The starting design is an antibody Fv that finds no dependable position on its target, a bacterial DUF1108 family protein. All structures and binding changes here come from a model's predictions, not from measurements.

Target: MYYKTDDVCQKIINVDGFDFRLRVKKRAYSVEIVVLDHEGNSIDGILVSDENDLYTALDILKQSIYEWIGY

Starting design: VH: EVQLQQSGPELVKPGASVKMSCKASGYTFDDDIMHWVKQKPGQGLEWIGFIMLEDGVQKYNEKFKGKATLTSDKSSSTAYMELSSLTSKDSAVYYCARDDYTEAGMDYWGQGTTLTVSS VL: DVLMTQTPLSLPVSLGDQASISCRSSQSLLNNDGYNVLEWYLQKPGQSPKLLIYKGSDRASGVPDRFSGSGSGTDFTLKISRVEAEDLGVYYCFQRRYQPKTFGGGTKLEIK

The two are predicted to dock like this:
Amino acid sequence: MYYKTDDVCQKIINVDGFDFRLRVKKRAYSVEIVVLDHEGNSIDGILVSDENDLYTALDILKQSIYEWIGY
Amino acid sequence: EVQLQQSGPELVKPGASVKMSCKASGYTFDDDIMHWVKQKPGQGLEWIGFIMLEDGVQKYNEKFKGKATLTSDKSSSTAYMELSSLTSKDSAVYYCARDDYTEAGMDYWGQGTTLTVSS
Amino acid sequence: DVLMTQTPLSLPVSLGDQASISCRSSQSLLNNDGYNVLEWYLQKPGQSPKLLIYKGSDRASGVPDRFSGSGSGTDFTLKISRVEAEDLGVYYCFQRRYQPKTFGGGTKLEIK
Repeated sequence: MYYKTDDVCQKIINVDGFDFRLRVKKRAYSVEIVVLDHEGNSIDGILVSDENDLYTALDILKQSIYEWIGY
Repeated sequence: EVQLQQSGPELVKPGASVKMSCKASGYTFDDDIMHWVKQKPGQGLEWIGFIMLEDGVQKYNEKFKGKATLTSDKSSSTAYMELSSLTSKDSAVYYCARDDYTEAGMDYWGQGTTLTVSS
Repeated sequence: DVLMTQTPLSLPVSLGDQASISCRSSQSLLNNDGYNVLEWYLQKPGQSPKLLIYKGSDRASGVPDRFSGSGSGTDFTLKISRVEAEDLGVYYCFQRRYQPKTFGGGTKLEIK
């Protein structure tokens, strides 16, 4: 066991005027990051090794957000 | 007890598609990640990708994009992998493996599904 | 892709010997939290792989203490202090720090 089982947080991010939910879940051995639309539908996600990789993960996920918007 | 039961062996012709399953039991199938791994006869292991079971989000090894499609069904506690446009190079044993967020690594593996692609 | 190089490819031993298996990665597996994102798996003949070691050095549940993992960054070692018959099979290292996740080529532990 690496950490507590219920270590999830969400925050709203705004990309180009659209709100999205960013759900960050600490897993025992990785960090799960999922982007959701305003209705709670999953757009994309990624697994990284730690929370300090979050900025890199957001850059990757923003490509999927732009595609969802219609760019 | 945690078990991952994979579907039985498949014998298919080149050009066809196959969909294999991995049914979970003995735990709550909710926010685990399911990995898929390929092993050609007499060779090593190759990571295909994973699916986040809660959300249906998939990530793939680039080598398998367009070849493999990962899906899941929470109501049946089953993960699926579809392989398309089959060739003899796809003949292998395919494993599903659980990545539970409270445990380390891929702690439970299915027994494997043998795929043979033959004309 | 992170290249995972295992040596030796085959390791013949007598029962009771110490065995040592090496895994080297083309990029550092030490993450920003200070642990190595490296696992060891054993695949016994006719079986699915089984997790032995995670974080480079931590034993998985139920794994005997004769198995130990060491190393950091790019160089890792799995040691078996006294080889038993049930330890025979192919050992794989696996990195999950970088996409795609990659296995080493395997090391076959077999009777001399």

HC and LC mark the antibody's heavy and light chains, each numbered sequentially. Every mutant is compared with the parent sequence, the best design so far.

Q: Does predicted binding get worse or better with D to Y at HC position 55, A to D at HC 104 and K to Y at LC 101?

A: Much better, most likely, and this becomes the parent sequence. A defined pose appears, with HC Y55 in CDR-H2 packing on target V34 and L36 and hydrogen-bonding to R23 and S42. HC D104 has no lasting contact and LC Y101 only grazes target L47, so Y55 looks important, though it is not tested alone.

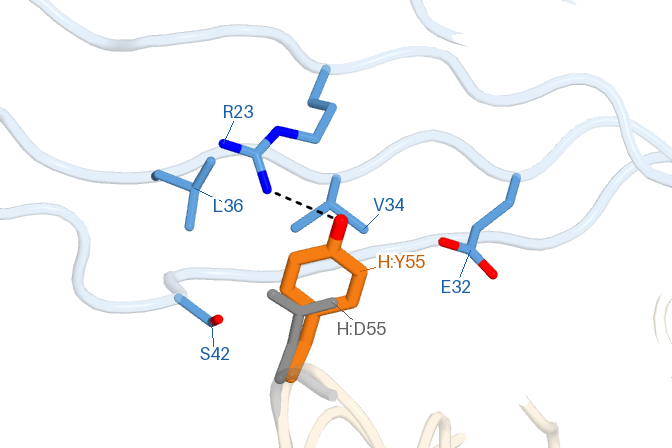
D to Y at HC 55 near target R23, V34, L36 and S42, with the old side chain gray, the new orange and target residues blue. Throughout, dashed lines are the polar contacts of just the one model drawn; the discussion ignores those that don't recur across predictions.

Q: Do Y to Q at HC position 55 and R to N at LC 97 do anything to binding?

A: Yes, they are predicted to weaken it. HC Q55 gains a hydrogen bond to target E32 but loses R23 and L36. LC N97 trades a salt bridge with target D50 for a hydrogen bond to S49. Losing either the ring or the charge could explain it.

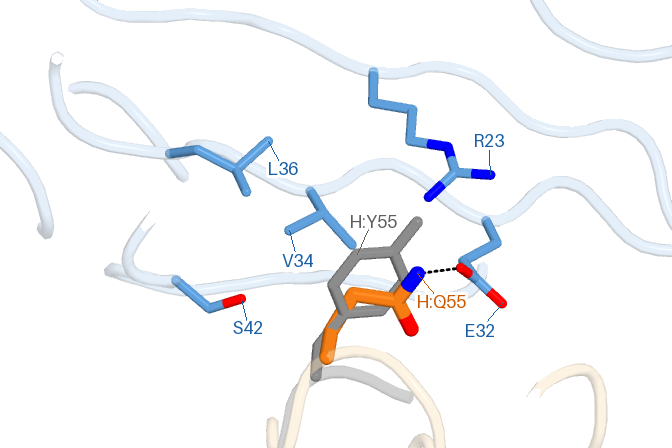
Y to Q at HC 55, beside target R23, E32, V34 and L36.

Q: How does the mutant with F to W at HC position 50 and N to S at LC 32 fare?

A: It fares better in the model and is carried forward. The larger HC W50 covers target I46 as well as L47, a plausible hydrophobic gain. LC S32 sheds asparagine's packing on target D50 and N52 but keeps the hydrogen bonds to D50.

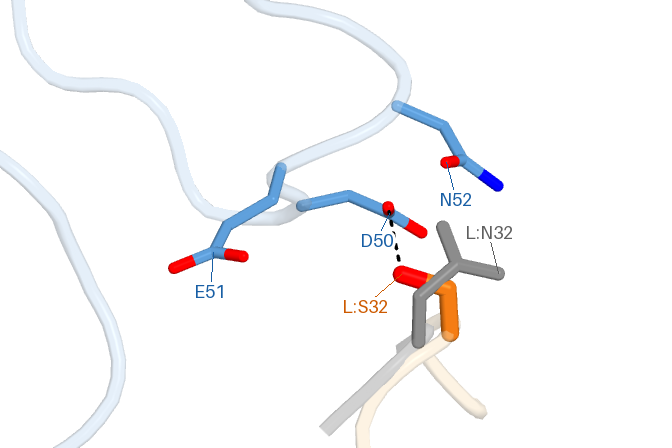
N to S at LC 32, beside target D50, E51 and N52.

Q: Would skipping the LC edits S to Y at position 32, E to Y at 39 and Q to F at 99 mean missing a better predicted binder?

A: No, predicted binding declines sharply. The pose shifts: LC Y32 leaves target D50 for T56 and I60, LC 39 loses its hydrogen bond to target Y29, and LC F99 lands on target D53. The new packing apparently cannot replace the polar contacts.

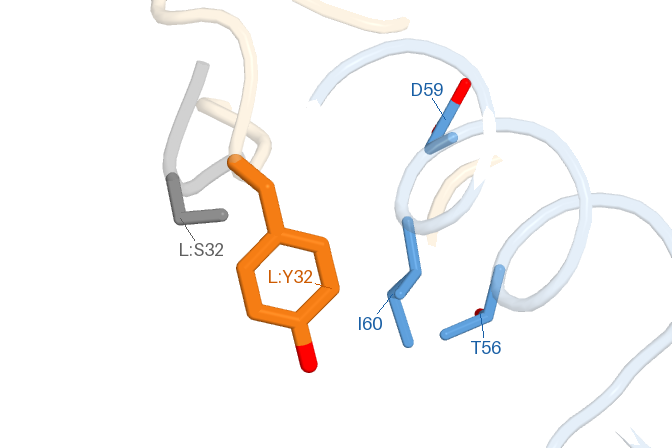
S to Y at LC 32 near target T56, D59 and I60, with the old binder laid onto the new pose.

Q: For tighter predicted binding, is the mutant with S to Y at LC position 32 and D to H at LC 33 worth synthesizing?

A: No, it is expected to bind far worse. LC H33 replaces a like-charge encounter with target E51 by a hydrogen bond, which looks helpful. But LC Y32 loses serine's side-chain hydrogen bond to target D50, and LC R97 stops packing there, perhaps a greater cost.

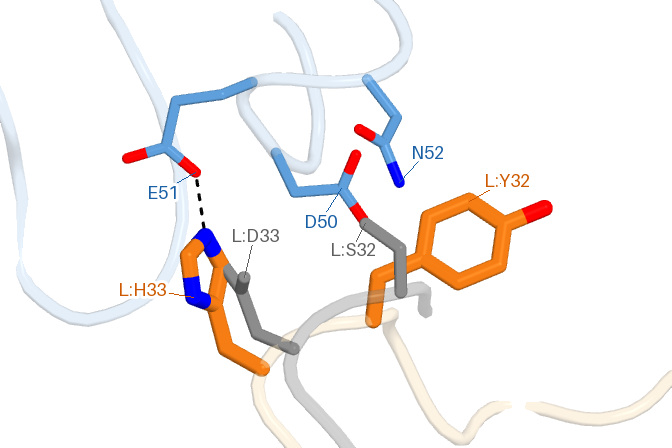
S to Y at LC 32 and D to H at LC 33, beside target D50, E51 and N52.

Q: Is modelled binding worse or better with Y to Q at HC position 55 and R to Y at both LC 96 and 97?

A: Much worse, most likely. HC Q55 loses target R23, V34 and L36. LC Y96 gains contacts with target Y29 and S49, but uncharged LC Y97 cannot keep arginine's salt bridges to D50 and D53.

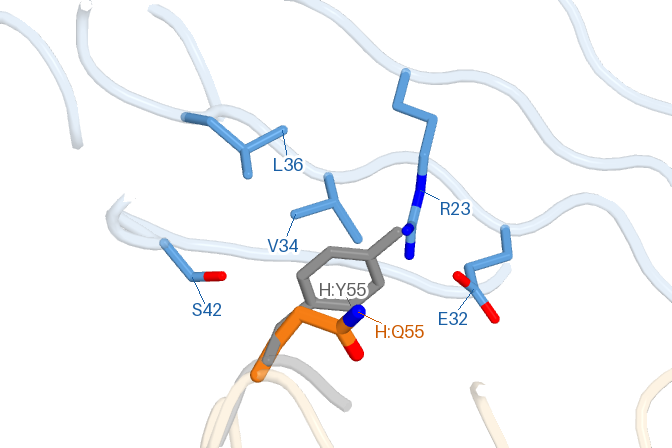
Y to Q at HC 55, with target R23, V34, L36 and S42.

Q: Do W to F at HC position 50, T to D at HC 102 and V to Y at LC 37 affect binding?

A: Yes, they are expected to weaken it greatly, and no reliable pose remains. Previously HC W50 covered target I46 and L47, HC T102 brushed A28, and LC V37 lay against Y29 and S49. Tyrosine may crowd that last spot, but the culprit is unknown.

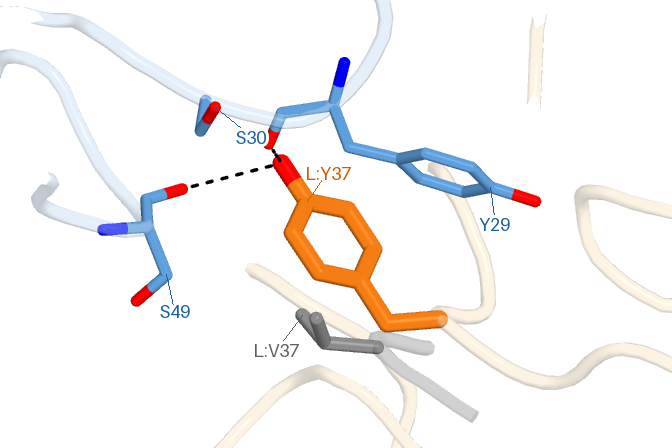
V to Y at LC 37, beside target Y29, S30 and S49.

Q: How do M to I at HC position 52 and E to I at HC 103 compare with the parent sequence?

A: They fare better in the prediction, and both are kept. HC I52 retains target E32 but gives up methionine's reach to V34 and G45 through L47. HC I103 only skims target A28 and Y29, while LC Y35 now rests on Y29. Removing an acid near an acidic target may help, but the contacts offer no clear explanation.

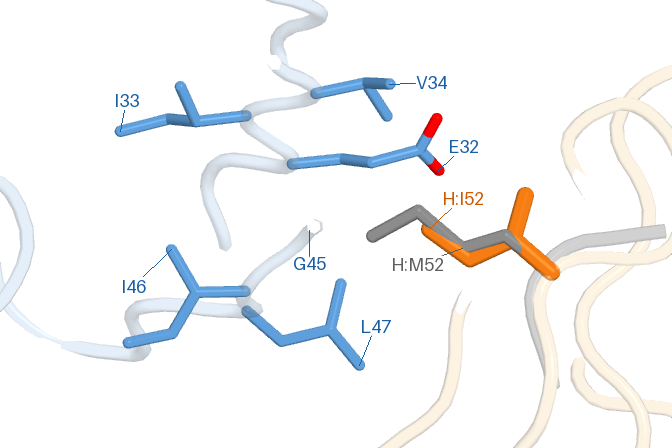
M to I at HC 52, with target E32, V34, I46 and L47.

Q: I'm tempted to drop the LC mutant with Y to N at position 35, R to A at 96 and P to L at 100. Would I miss a better predicted binder?

A: No, modelled binding is about the same, so the parent sequence stays. LC N35 still meets target Y29, LC R96 was only at the fringe, and LC 100 has no stable contact either way.

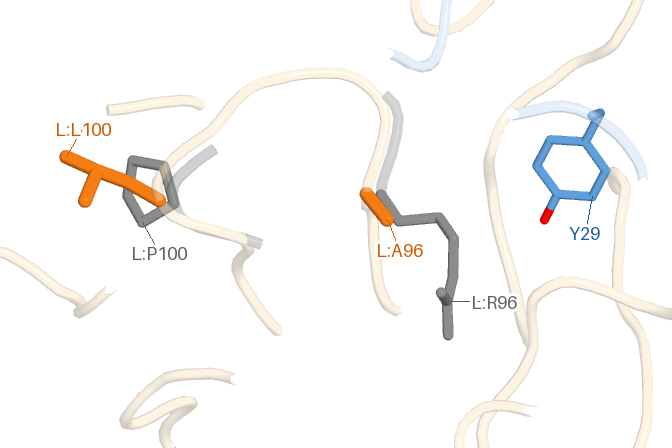
R to A at LC 96 and P to L at LC 100, with target Y29.

Q: Are D to T at HC position 30 and Q to Y at LC 99 worth making for tighter modelled binding?

A: Probably not; predicted binding looks unchanged, and neither is kept. HC 30 remains uninvolved. LC Y99 goes from brushing target L47 to packing on I46 and L47 and hydrogen-bonding to the L47 backbone, yet these additions bring no evident gain.

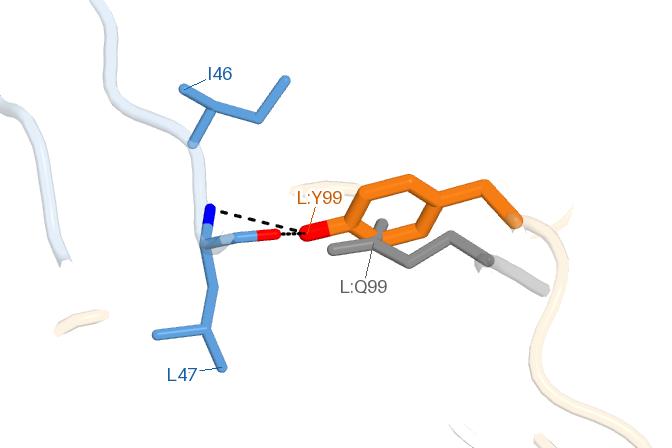
Q to Y at LC 99, beside target I46 and L47.

Q: Which way does computed binding move with V to N at HC position 57 and Y to W at HC 101?

A: Far downward, most likely. HC W101 keeps tyrosine's contacts and adds target D7. HC N57 swaps packing on target S42 for a hydrogen bond, and HC K59 loses its bond to the target G45 backbone. A polar residue may sit poorly against this strand.

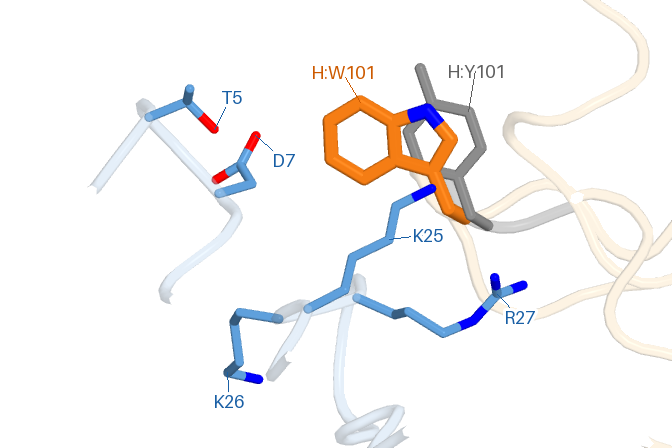
Y to W at HC 101, with target D7, K25 and R27.

Q: Do Y to R at HC position 55, D to S at HC 104 and V to T at LC 37 change binding?

A: Yes, the model has them weakening it. HC R55 puts positive charge beside target R23. In the parent sequence, HC D104 now forms a salt bridge with target R27 and hydrogen bonds along A28 to S30; serine only packs on Y29. LC T37 keeps valine's Y29 contact, making the HC edits likelier causes.

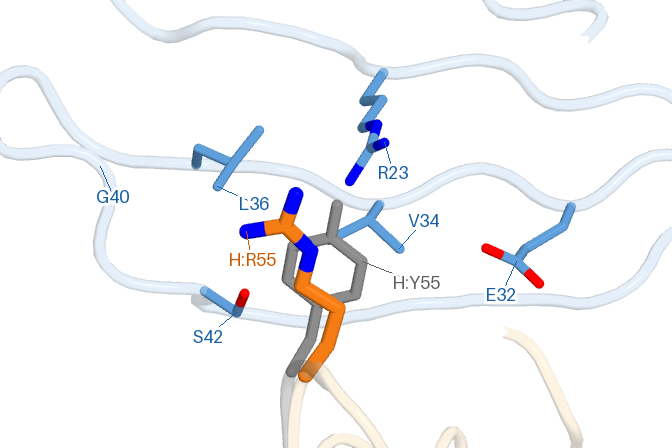
Y to R at HC 55, beside target R23, V34 and S42.

Q: How does the mutant with I to Y at HC position 33 and S to G at LC 32 fare?

A: It fares far worse in the prediction. HC Y33 keeps isoleucine's packing on target R27 and L47 and adds a hydrogen bond to E32. LC G32 lacks the hydroxyl that bonded to target D50. That loss, or the ring's bulk, may be responsible.

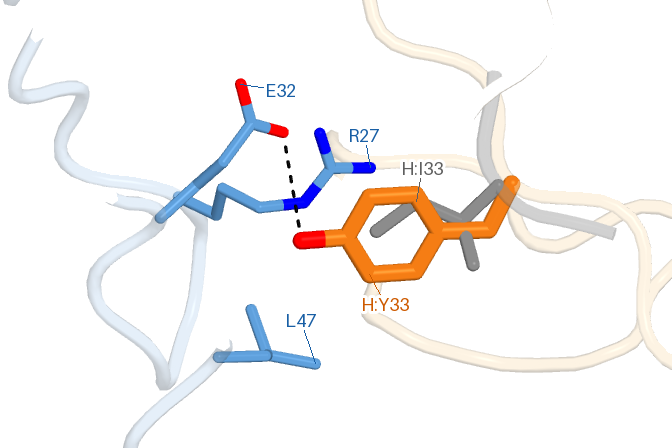
I to Y at HC 33, with target R27, E32 and L47.

Q: Would passing over just Y to N at LC position 35 and R to A at LC 96 mean missing a better predicted binder?

A: No, expected binding is about equal, and the parent sequence stands. LC N35 preserves the target Y29 contact, and LC A96 still skims target S49. Neither large side chain seems necessary.

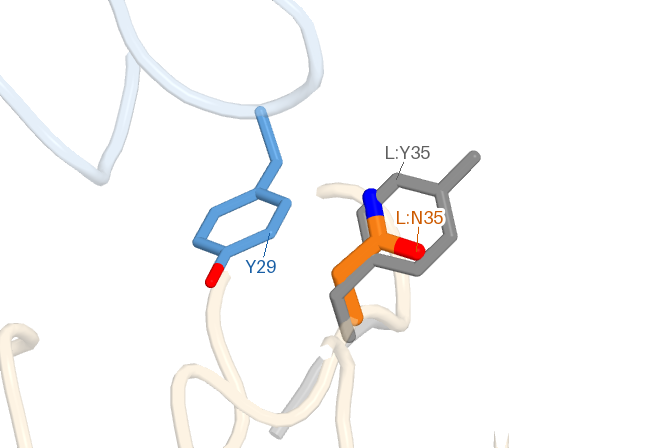
Y to N at LC 35, beside target Y29.

Q: Are I to Q at HC position 33 and V to F at HC 57 worth synthesizing if my goal is tighter predicted binding?

A: No, the mutant is expected to bind far worse, with no trustworthy pose. HC I33 had packed on target R27 and L47, and HC V57 on S42, D44 and G45. Glutamine may be too polar, or phenylalanine too bulky.

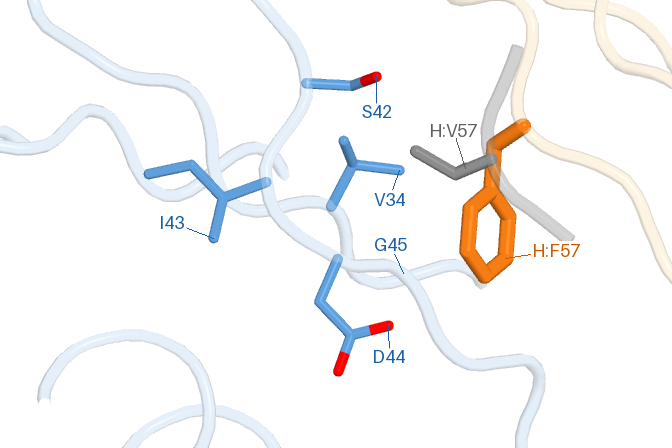
V to F at HC 57, near target S42, D44 and G45.

Q: Does predicted binding get worse or better with K to E at HC position 59 and T to D at HC 102?

A: Worse, most likely. HC E59 loses lysine's salt bridge to target D44 and hydrogen bond to G45, and may be repelled by D44. HC D102 remains peripheral, while HC D99 loses its salt bridge with target R27.

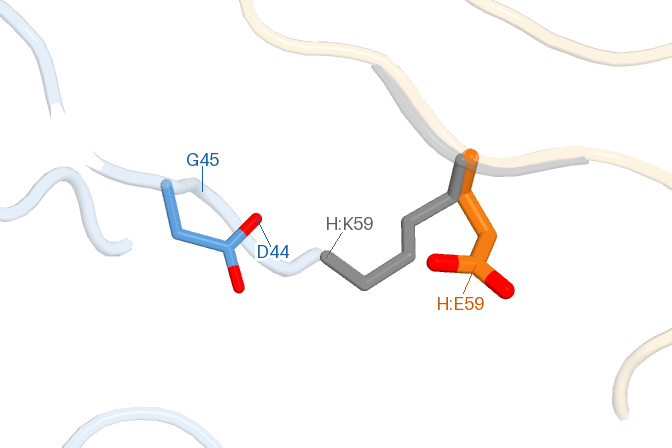
K to E at HC 59, beside target D44 and G45.

The best design has a confidently modelled interface and is predicted to bind far better than the start. It carries HC W50, I52, Y55, I103 and D104, and LC S32 and Y101.

Final design: VH: EVQLQQSGPELVKPGASVKMSCKASGYTFDDDIMHWVKQKPGQGLEWIGWIILEYGVQKYNEKFKGKATLTSDKSSSTAYMELSSLTSKDSAVYYCARDDYTIDGMDYWGQGTTLTVSS VL: DVLMTQTPLSLPVSLGDQASISCRSSQSLLNSDGYNVLEWYLQKPGQSPKLLIYKGSDRASGVPDRFSGSGSGTDFTLKISRVEAEDLGVYYCFQRRYQPYTFGGGTKLEIK

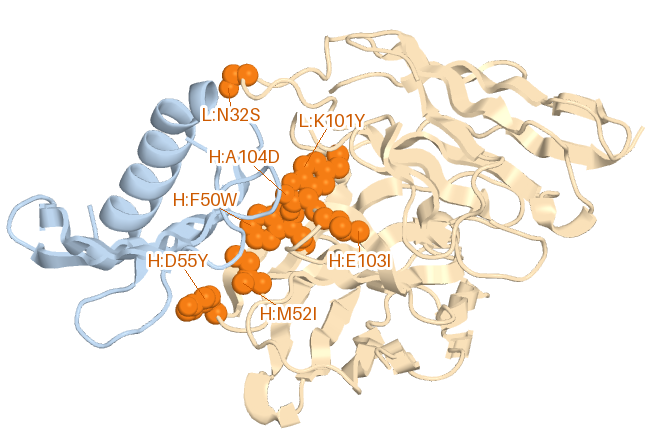
The final complex, with the target pale blue, the binder pale orange and side chains that differ from the start as orange spheres.

What does this target want? Edits came in groups, so individual roles are inferred. Along the target's strands, the predictions favor aromatics at HC 55 (against R23, V34 and L36) and HC 50 (against I46 and L47), with compact, branched hydrophobics at HC 33, 52 and 57. They also favor matched charges: HC K59 for target D44, HC D99 and D104 for target R27, and LC R97 for target D50 and D53. HC Y101 lies along target K25 to A28, and LC 32 suits a small hydrogen-bonding side chain facing target D50.

The predictions argue against removing those charge pairs, placing like charges at HC 55 or 59, and using tyrosine or glycine at LC 32. HC 30 and LC 35, 96, 99 and 100 tolerate the changes tried, and extra contacts alone do not promise better predicted binding.